Reshaping a minibinder against a C-type lectin domain

The surface this binder covers consists of a long helix near the target's N terminus, a short strand with its neighbouring loops, and a second helix. Hydrophobic side chains run across it, bordered by arginines, lysines and a few acidic residues. The target is a C-type lectin domain-containing protein from Mastacembelus armatus, and the binder is a 68-residue miniprotein with three helices. Nothing here was tested at the bench: the structures and all changes in binding are computed predictions.

Target sequence: RRSAAELSTIKANLTERLQDKKSCPAGWTMFRCSCYLLSTQAGSWDKGRQDCRDREAELVTIDSYEEQVFVSALNKKDTWLGLNDIETEGTWKWADGTALTVKYWIMNQPDNGNGDPQYGEEDCGHLYHATKADGNWNDLRCNSILQWICEKMA

Starting binder: MKNKLTKEQNELLDDYFYIMVYLIEEQGMTLYEFYIWIKEQLAEEGKGSDSNIRFMMLAYYELSELLQ

Folding the sequences together gives this model.
Amino acid sequence: RRSAAELSTIKANLTERLQDKKSCPAGWTMFRCSCYLLSTQAGSWDKGRQDCRDREAELVTIDSYEEQVFVSALNKKDTWLGLNDIETEGTWKWADGTALTVKYWIMNQPDNGNGDPQYGEEDCGHLYHATKADGNWNDLRCNSILQWICEKMA
Amino acid sequence: MKNKLTKEQNELLDDYFYIMVYLIEEQGMTLYEFYIWIKEQLAEEGKGSDSNIRFMMLAYYELSELLQ
Repeated sequence: RRSAAELSTIKANLTERLQDKKSCPAGWTMFRCSCYLLSTQAGSWDKGRQDCRDREAELVTIDSYEEQVFVSALNKKDTWLGLNDIETEGTWKWADGTALTVKYWIMNQPDNGNGDPQYGEEDCGHLYHATKADGNWNDLRCNSILQWICEKMA
Repeated sequence: MKNKLTKEQNELLDDYFYIMVYLIEEQGMTLYEFYIWIKEQLAEEGKGSDSNIRFMMLAYYELSELLQ
């Protein structure tokens, strides 16, 4: 039940926000305060992390529902996130070292072999392309070959 | 220096602004539900490029913030 004048003001403000002066480099997509790049190549988690760092970025982190939805819409194939338990098996964190504040795992994931002590495994997290954005994270051996998403501040 | 919207982006905003207000305020449509919906709408119009879909998702998110 907003007035025509109020809606006109809101539309002008929306247009101004979308014309954000904080731009992303060519080929990168902006969302909120970050720039995102879906890789054109595939490789291990470490290759993806190195590629992102070479671009002054990091493998994507997810800290909100809206970011999860947006990032899930960037790709049509399975894609590395910054998720990993490399430092401490079974303890998941982001590539930038921060702890998880949200979790969007597929049901019953991660399944690090239930901590089988016979096989110390480095697992990394990825988006599984065929699942709804409310639960599409899956774990995979970090040397698997996937595309990745880089993120840096806009 | 301004990051001007393209002609197509401005047309998409013109076409969808009032609908987005309705979807946010009256339907409570989440960003994910909007993504599914807008993808279908843009495909029907021949405008379903990934770039256009991402732009509309950003617009919907920002509009949701402005309507708070």

The binder's first helix lies along the target's Leu7 to Leu18, its second meets Val69 and Ala73, and its third reaches across both regions. Each trial applies one or two swaps to the reference, meaning the best design so far, and is judged against it.

The first trial, E25V+Y61Q, is predicted to weaken binding. The binder's Glu25 forms a salt bridge with the target's Arg2, which valine hardly reaches. Gln61 still rests against the target's Phe31, Arg32 and Glu66, but lacks the tyrosine's hydrogen bond to Arg32. Either lost link to an arginine could be responsible.

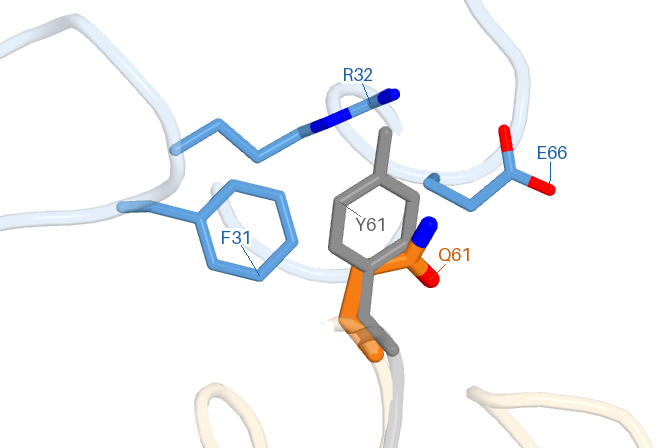
Y61Q beside the target's Phe31, Arg32 and Glu66, with the old side chain in gray, the new one in orange and the target's residues in blue. In every panel, a dashed line is a polar contact in that particular model; a bond that most other predictions lack is treated as absent in the text.

D50Y+L63M is expected to give a much weaker binder. Asp50 on the third helix pairs with the target's Lys76, whereas tyrosine has no charge to offer and only grazes Ala73 and Leu74. Along the same helix, methionine loosens the contact that Leu63 makes with the target's Leu14. Both losses may contribute.

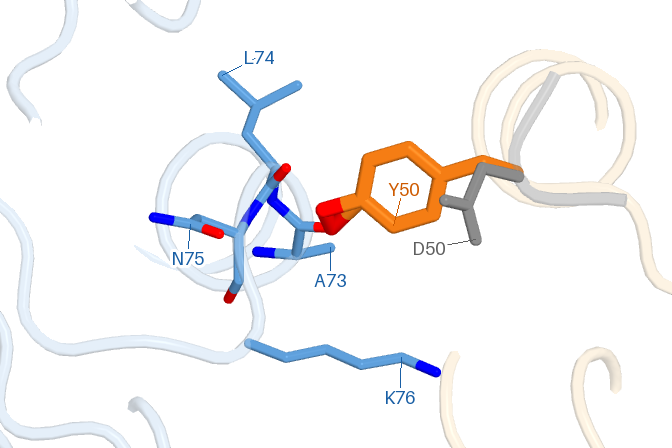
D50Y with the target's Ala73, Leu74, Asn75 and Lys76.

L31I+L66Y is predicted to destabilize the complex. Ile31, on the second helix, keeps the leucine's contacts with the target's Glu66 and Val69 and adds Tyr65. Near the binder's C terminus, Tyr66 trades the target's Leu14 and Arg17 for Ile10 and a hydrogen bond to Asn13. Contacts also shift elsewhere, so the cost is hard to assign.

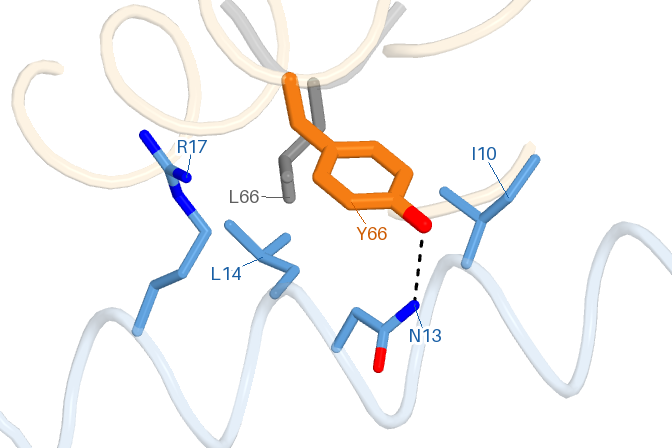
L66Y among the target's Ile10, Asn13, Leu14 and Arg17.

With Y61W+L63Q, predicted binding weakens. Tryptophan covers the same target residues as Tyr61 without the hydrogen bond to Arg32. Gln63 still meets the target's Leu14, but puts a polar amide against a hydrocarbon side chain, and the binder's Phe17 loses its own contact with that leucine. A poorer hydrophobic match is one plausible cause.

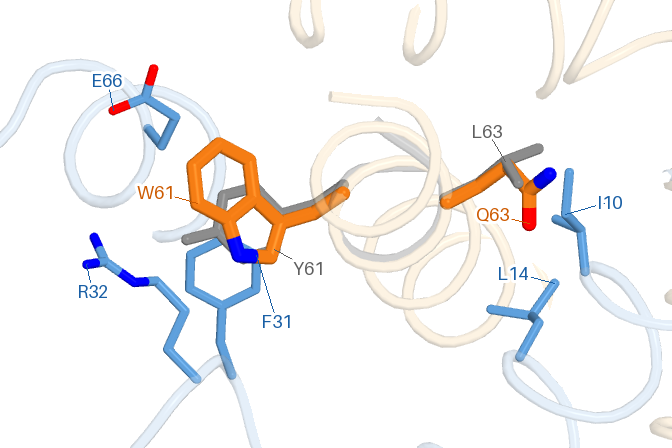
Y61W+L63Q with the target's Ile10, Leu14, Phe31, Arg32 and Glu66.

E25D+A59R is predicted to be strongly deleterious. The complex can no longer be modelled reliably, so the new contacts are unknown. Aspartate keeps the charge of Glu25 but has less reach toward the target's Arg2. Arginine brings bulk and charge to a third-helix site where Ala59 sits just within range of the target's Leu14 and Leu18. Crowding there is possible, though unproven.

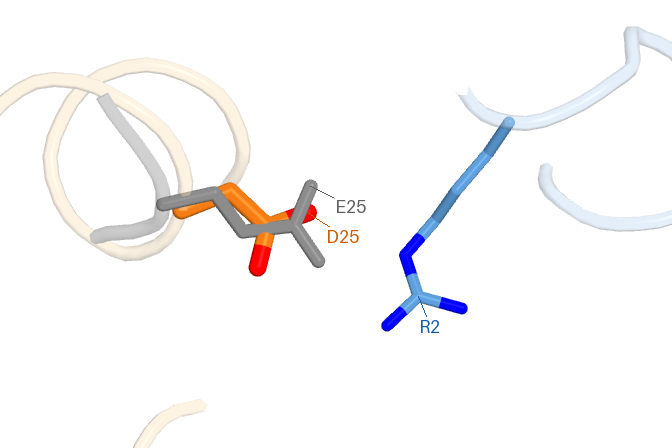
E25D near the target's Arg2, with the variant laid onto the earlier design's pose.

Y61D on its own is predicted to strengthen binding. Aspartate remains against the target's Phe31 and replaces the tyrosine's hydrogen bond to Arg32 with a salt bridge. It also drops the contact with the target's Glu66, while the binder's Leu31 comes to touch Phe31. The inference is that a complementary charge serves this spot better than a large ring. This design becomes the reference.

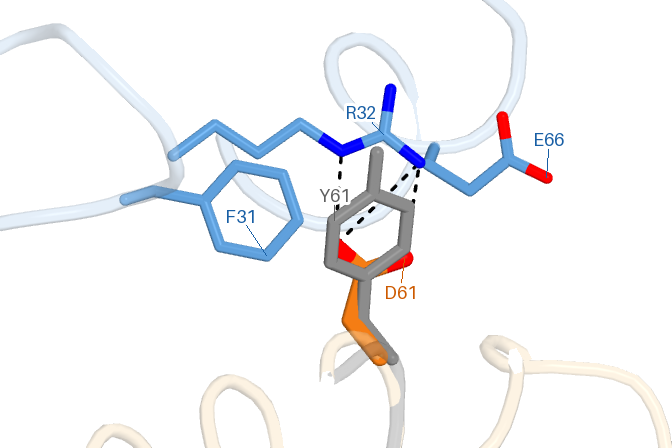
Y61D beside the target's Phe31, Arg32 and Glu66.

E25L+D61N is expected to make a weaker binder. Asparagine is close to aspartate in shape and keeps the contact with the target's Phe31, but cannot form the salt bridge to Arg32. Leu25 likewise forfeits the one to Arg2. The binder's Glu65 takes up Arg32 instead, apparently without making up for the two neutralized acids.

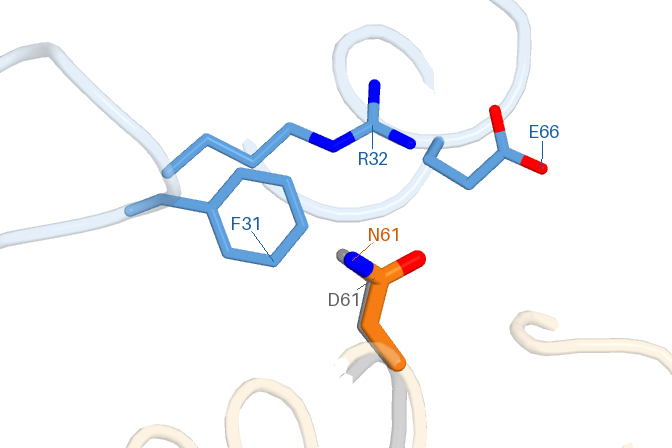
D61N with the target's Phe31, Arg32 and Glu66.

E62N+L66M is predicted to be deleterious. In the reference, Glu62 on the third helix bridges the target's Arg17 and Lys21. The shorter, neutral asparagine hydrogen-bonds to Arg17 and lets go of Lys21. Met66 retains the leucine's contacts and adds the target's Ile10, which makes the lost charge the likelier culprit, although the pair does not isolate it.

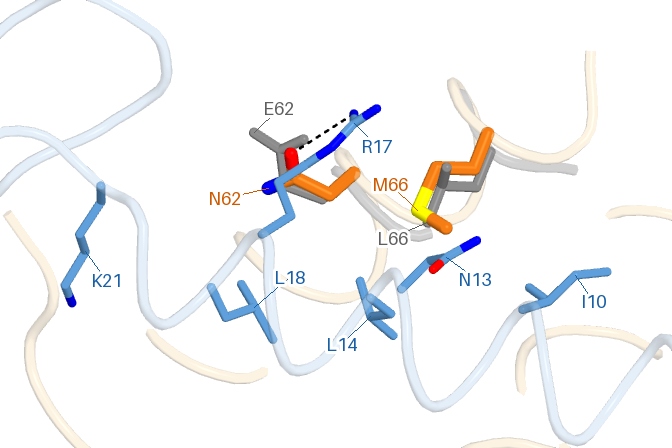
E62N+L66M with the target's Ile10, Asn13, Leu14, Arg17, Leu18 and Lys21.

T30N+L66I is predicted to stabilize the complex. Asn30, in the loop before the binder's second helix, only brushes the target's Tyr65, as threonine did. Ile66 meets the same target residues as leucine: Asn13, Leu14 and Arg17. The contacts do not explain the gain, and neither swap can be credited alone. Both are carried into the new reference.

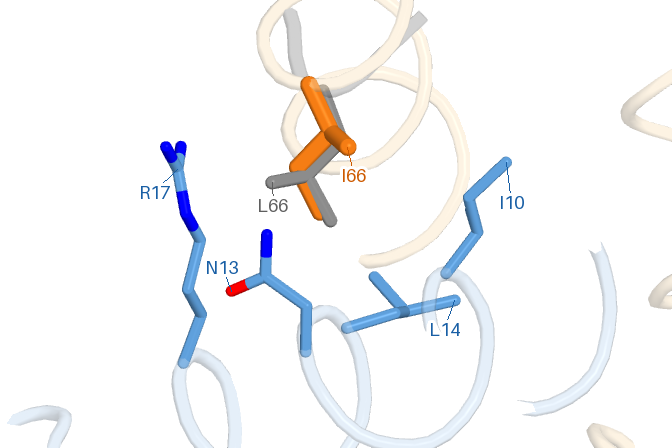
L66I among the target's Ile10, Asn13, Leu14 and Arg17.

The single swap E62Q is predicted to weaken binding. Glutamine has nearly the size and shape of glutamate, so this is a clean test of charge. The salt bridges to the target's Arg17 and Lys21 give way to a hydrogen bond with Arg17. A neutral amide seems a poor substitute between these basic side chains.

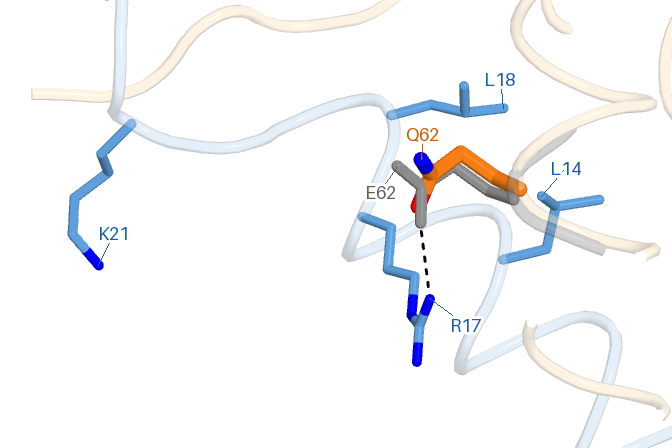
E62Q with the target's Leu14, Arg17, Leu18 and Lys21.

For L31I+E62S, the prediction is a greatly destabilized complex. Serine is too short and lacks the charge to hold the target's Arg17 and Lys21. Ile31 keeps the leucine's partners and again adds the target's Tyr65, but the binder's Met57 leaves Ala73, and its Asp61 ends up near the target's like-charged Glu66. The loss of Glu62 probably matters, and the isoleucine may add to the cost.

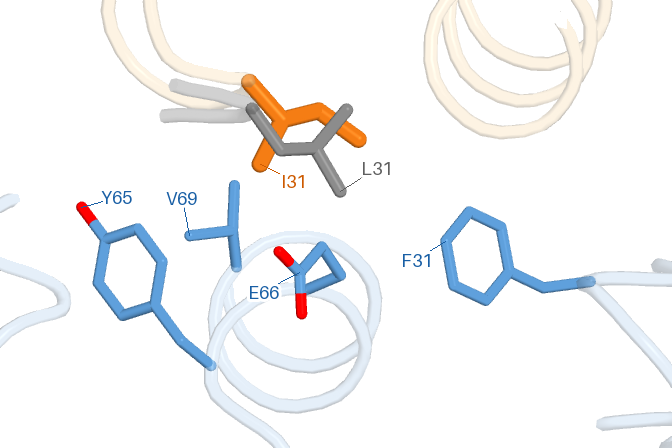
L31I with the target's Phe31, Tyr65, Glu66 and Val69.

N30W is expected to yield a far weaker binder. Tryptophan lies against the target's Tyr65, which asparagine scarcely reached, and the binder's Tyr32 gains a backbone hydrogen bond to the same residue. However, the binder's Asp61 again sits close to the target's Glu66. The large ring may nudge the binder into a less favorable position; more contact is not automatically better.

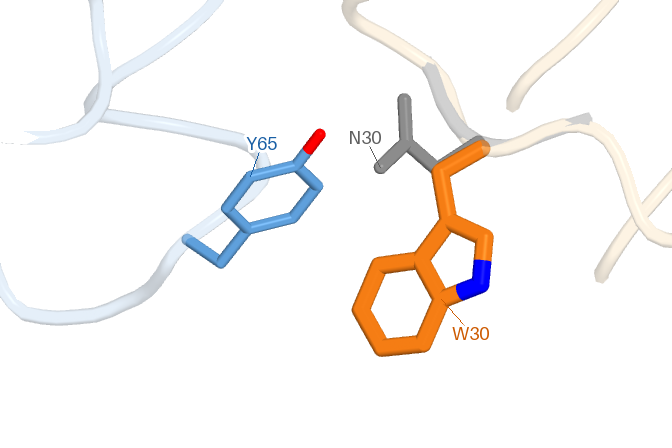
N30W beside the target's Tyr65.

L31H+E65D is predicted to weaken binding sharply. Leu31 nestles against the target's Phe31, Glu66 and Val69, while the more polar histidine finds no lasting partner. The binder's Tyr32 and Tyr35 also lose their hold on Val69, Ala133 and Ala73. Since Asp65 preserves the glutamate's salt bridge to the target's Arg17, the detachment of the second helix is the more likely explanation.

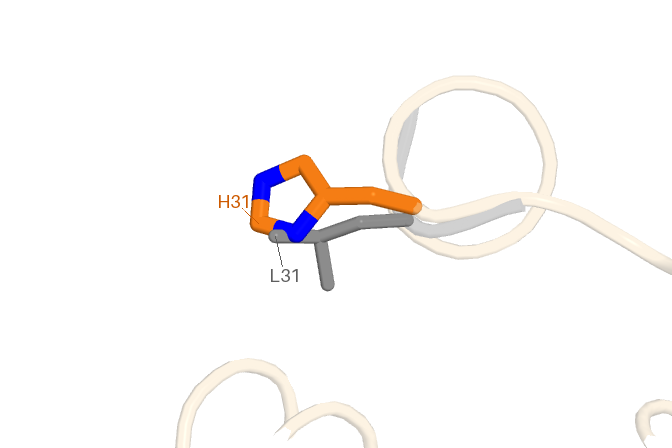
L31H, with the old binder laid onto the new pose and no target residue close enough to be drawn.

I66Y is predicted to be neutral, and the reference stays. Tyrosine gives up the target's Leu14, but reaches Ile10, hydrogen-bonds to Asn13 and remains against Arg17. These changes seem to balance. That tolerance casts some suspicion on L31I in the earlier L31I+L66Y pair, although the surrounding design has changed since.

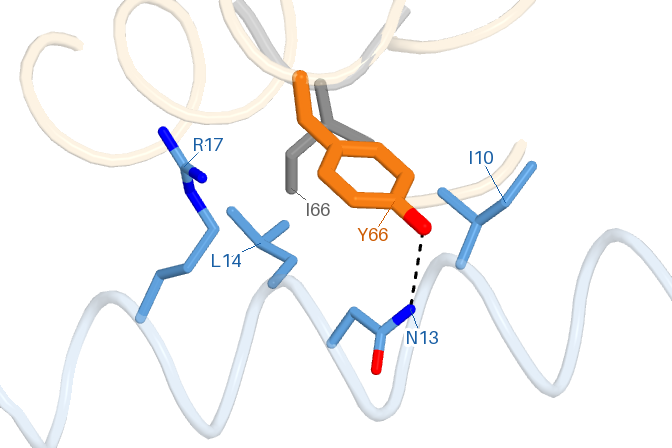
I66Y among the target's Ile10, Asn13, Leu14 and Arg17.

Y18E+R54L is predicted to be beneficial. Glu18, on the first helix, touches the target's Leu7 just as tyrosine did. On the third helix, Arg54 lay across the target's Thr29, Phe70 and Leu74, hydrogen-bonding to Thr29 and the backbone of Leu74. Leucine gives up those bonds, keeps the nonpolar contacts and adds Ala73. This largely hydrophobic patch plausibly prefers an uncharged partner, though Glu18 may share the credit. Both swaps join the reference.

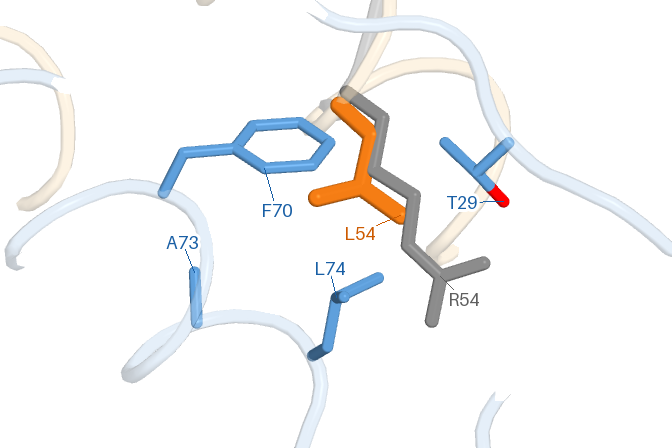
R54L against the target's Thr29, Phe70, Ala73 and Leu74.

L54F+A59S leaves predicted binding about the same and is not kept. Phenylalanine meets the same target residues as Leu54, and serine, like Ala59, is only marginally in contact with the target's Leu14 and Leu18. Unless the swaps offset each other, position 54 accepts a larger hydrophobic group and position 59 another small one.

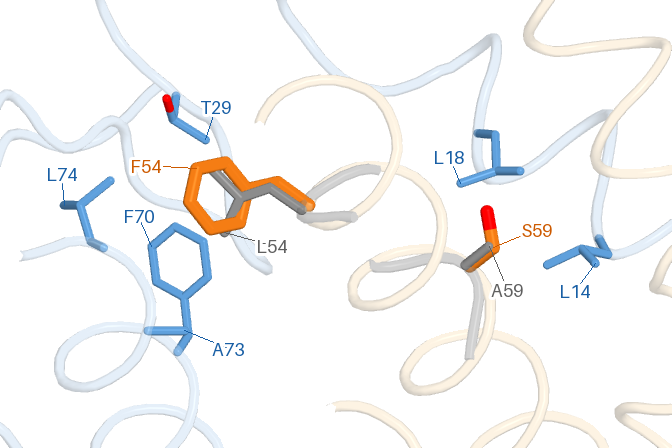
L54F+A59S with the target's Leu14, Leu18, Thr29, Phe70, Ala73 and Leu74.

D14P+L58Q is predicted to destabilize the complex. Proline removes Asp14's salt bridge to the target's Lys11 and may distort the binder's first helix. Leu58 sits among the target's Leu18, Lys21 and Phe31, and glutamine exchanges those contacts for a hydrogen bond to the backbone of Met30. Either change could account for the decline.

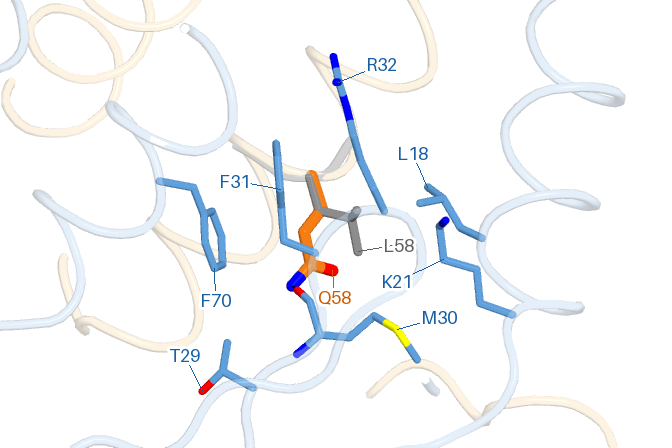
L58Q with the target's Leu18, Lys21, Thr29, Met30, Phe31, Arg32 and Phe70.

M20R is predicted to have little effect on binding and is not adopted. Met20, on the first helix, has no consistent contact with the target, and arginine only skims Leu14. The position seems too peripheral for this change to matter.

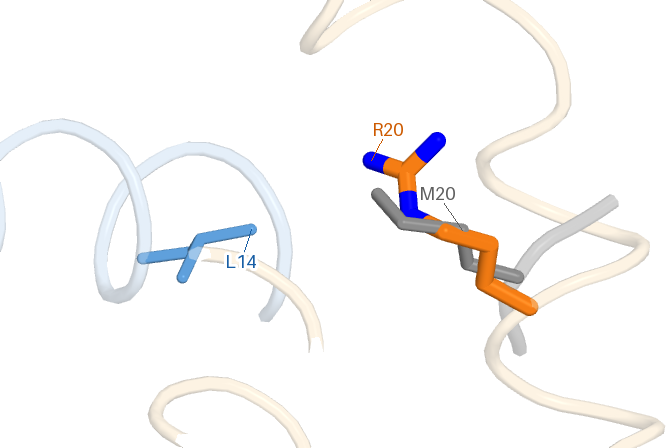
M20R near the target's Leu14.

The best design overall is the reference produced by Y18E+R54L. It differs from the start by Y18E+T30N+R54L+Y61D+L66I, has a confidently modelled interface, and is expected to be a much stronger binder.

Final binder: MKNKLTKEQNELLDDYFEIMVYLIEEQGMNLYEFYIWIKEQLAEEGKGSDSNILFMMLAYDELSEILQ

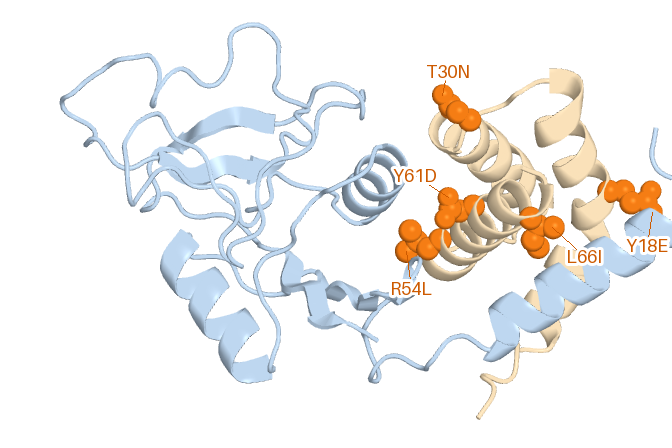
The whole final complex, with the target in pale blue, the binder in pale orange and the side chains that differ from the start as orange spheres.

Against this target, the predictions favor a hydrophobic centre bordered by acidic side chains. The clearest evidence is for the binder's Asp61, opposite the target's Arg32, and Glu62, between Arg17 and Lys21, because each position was changed alone. The binder's Glu25, Asp50 and Asp14 pair with the target's Arg2, Lys76 and Lys11 and look worth keeping, although they were only altered alongside other swaps.

In the centre, the predictions favor leucine at binder position 31, against the target's Phe31 and Val69, and leucine or phenylalanine at 54, against Phe70 and Leu74. They also support keeping Leu58 and Leu63 opposite the target's Leu18 and Leu14, while position 66 takes isoleucine or tyrosine. Much of this rests on paired swaps. The binder's Phe17, Tyr32, Tyr35, Phe55 and Met57 supply further nonpolar contact but were never varied.

The changes to avoid, by these predictions, are neutralizing the acids that face the target's basic residues, putting polar groups in place of the central leucines, and placing tryptophan at binder position 30. Position 59 is probably best kept small, and arrangements that bring the binder's Asp61 close to the target's Glu66 deserve caution.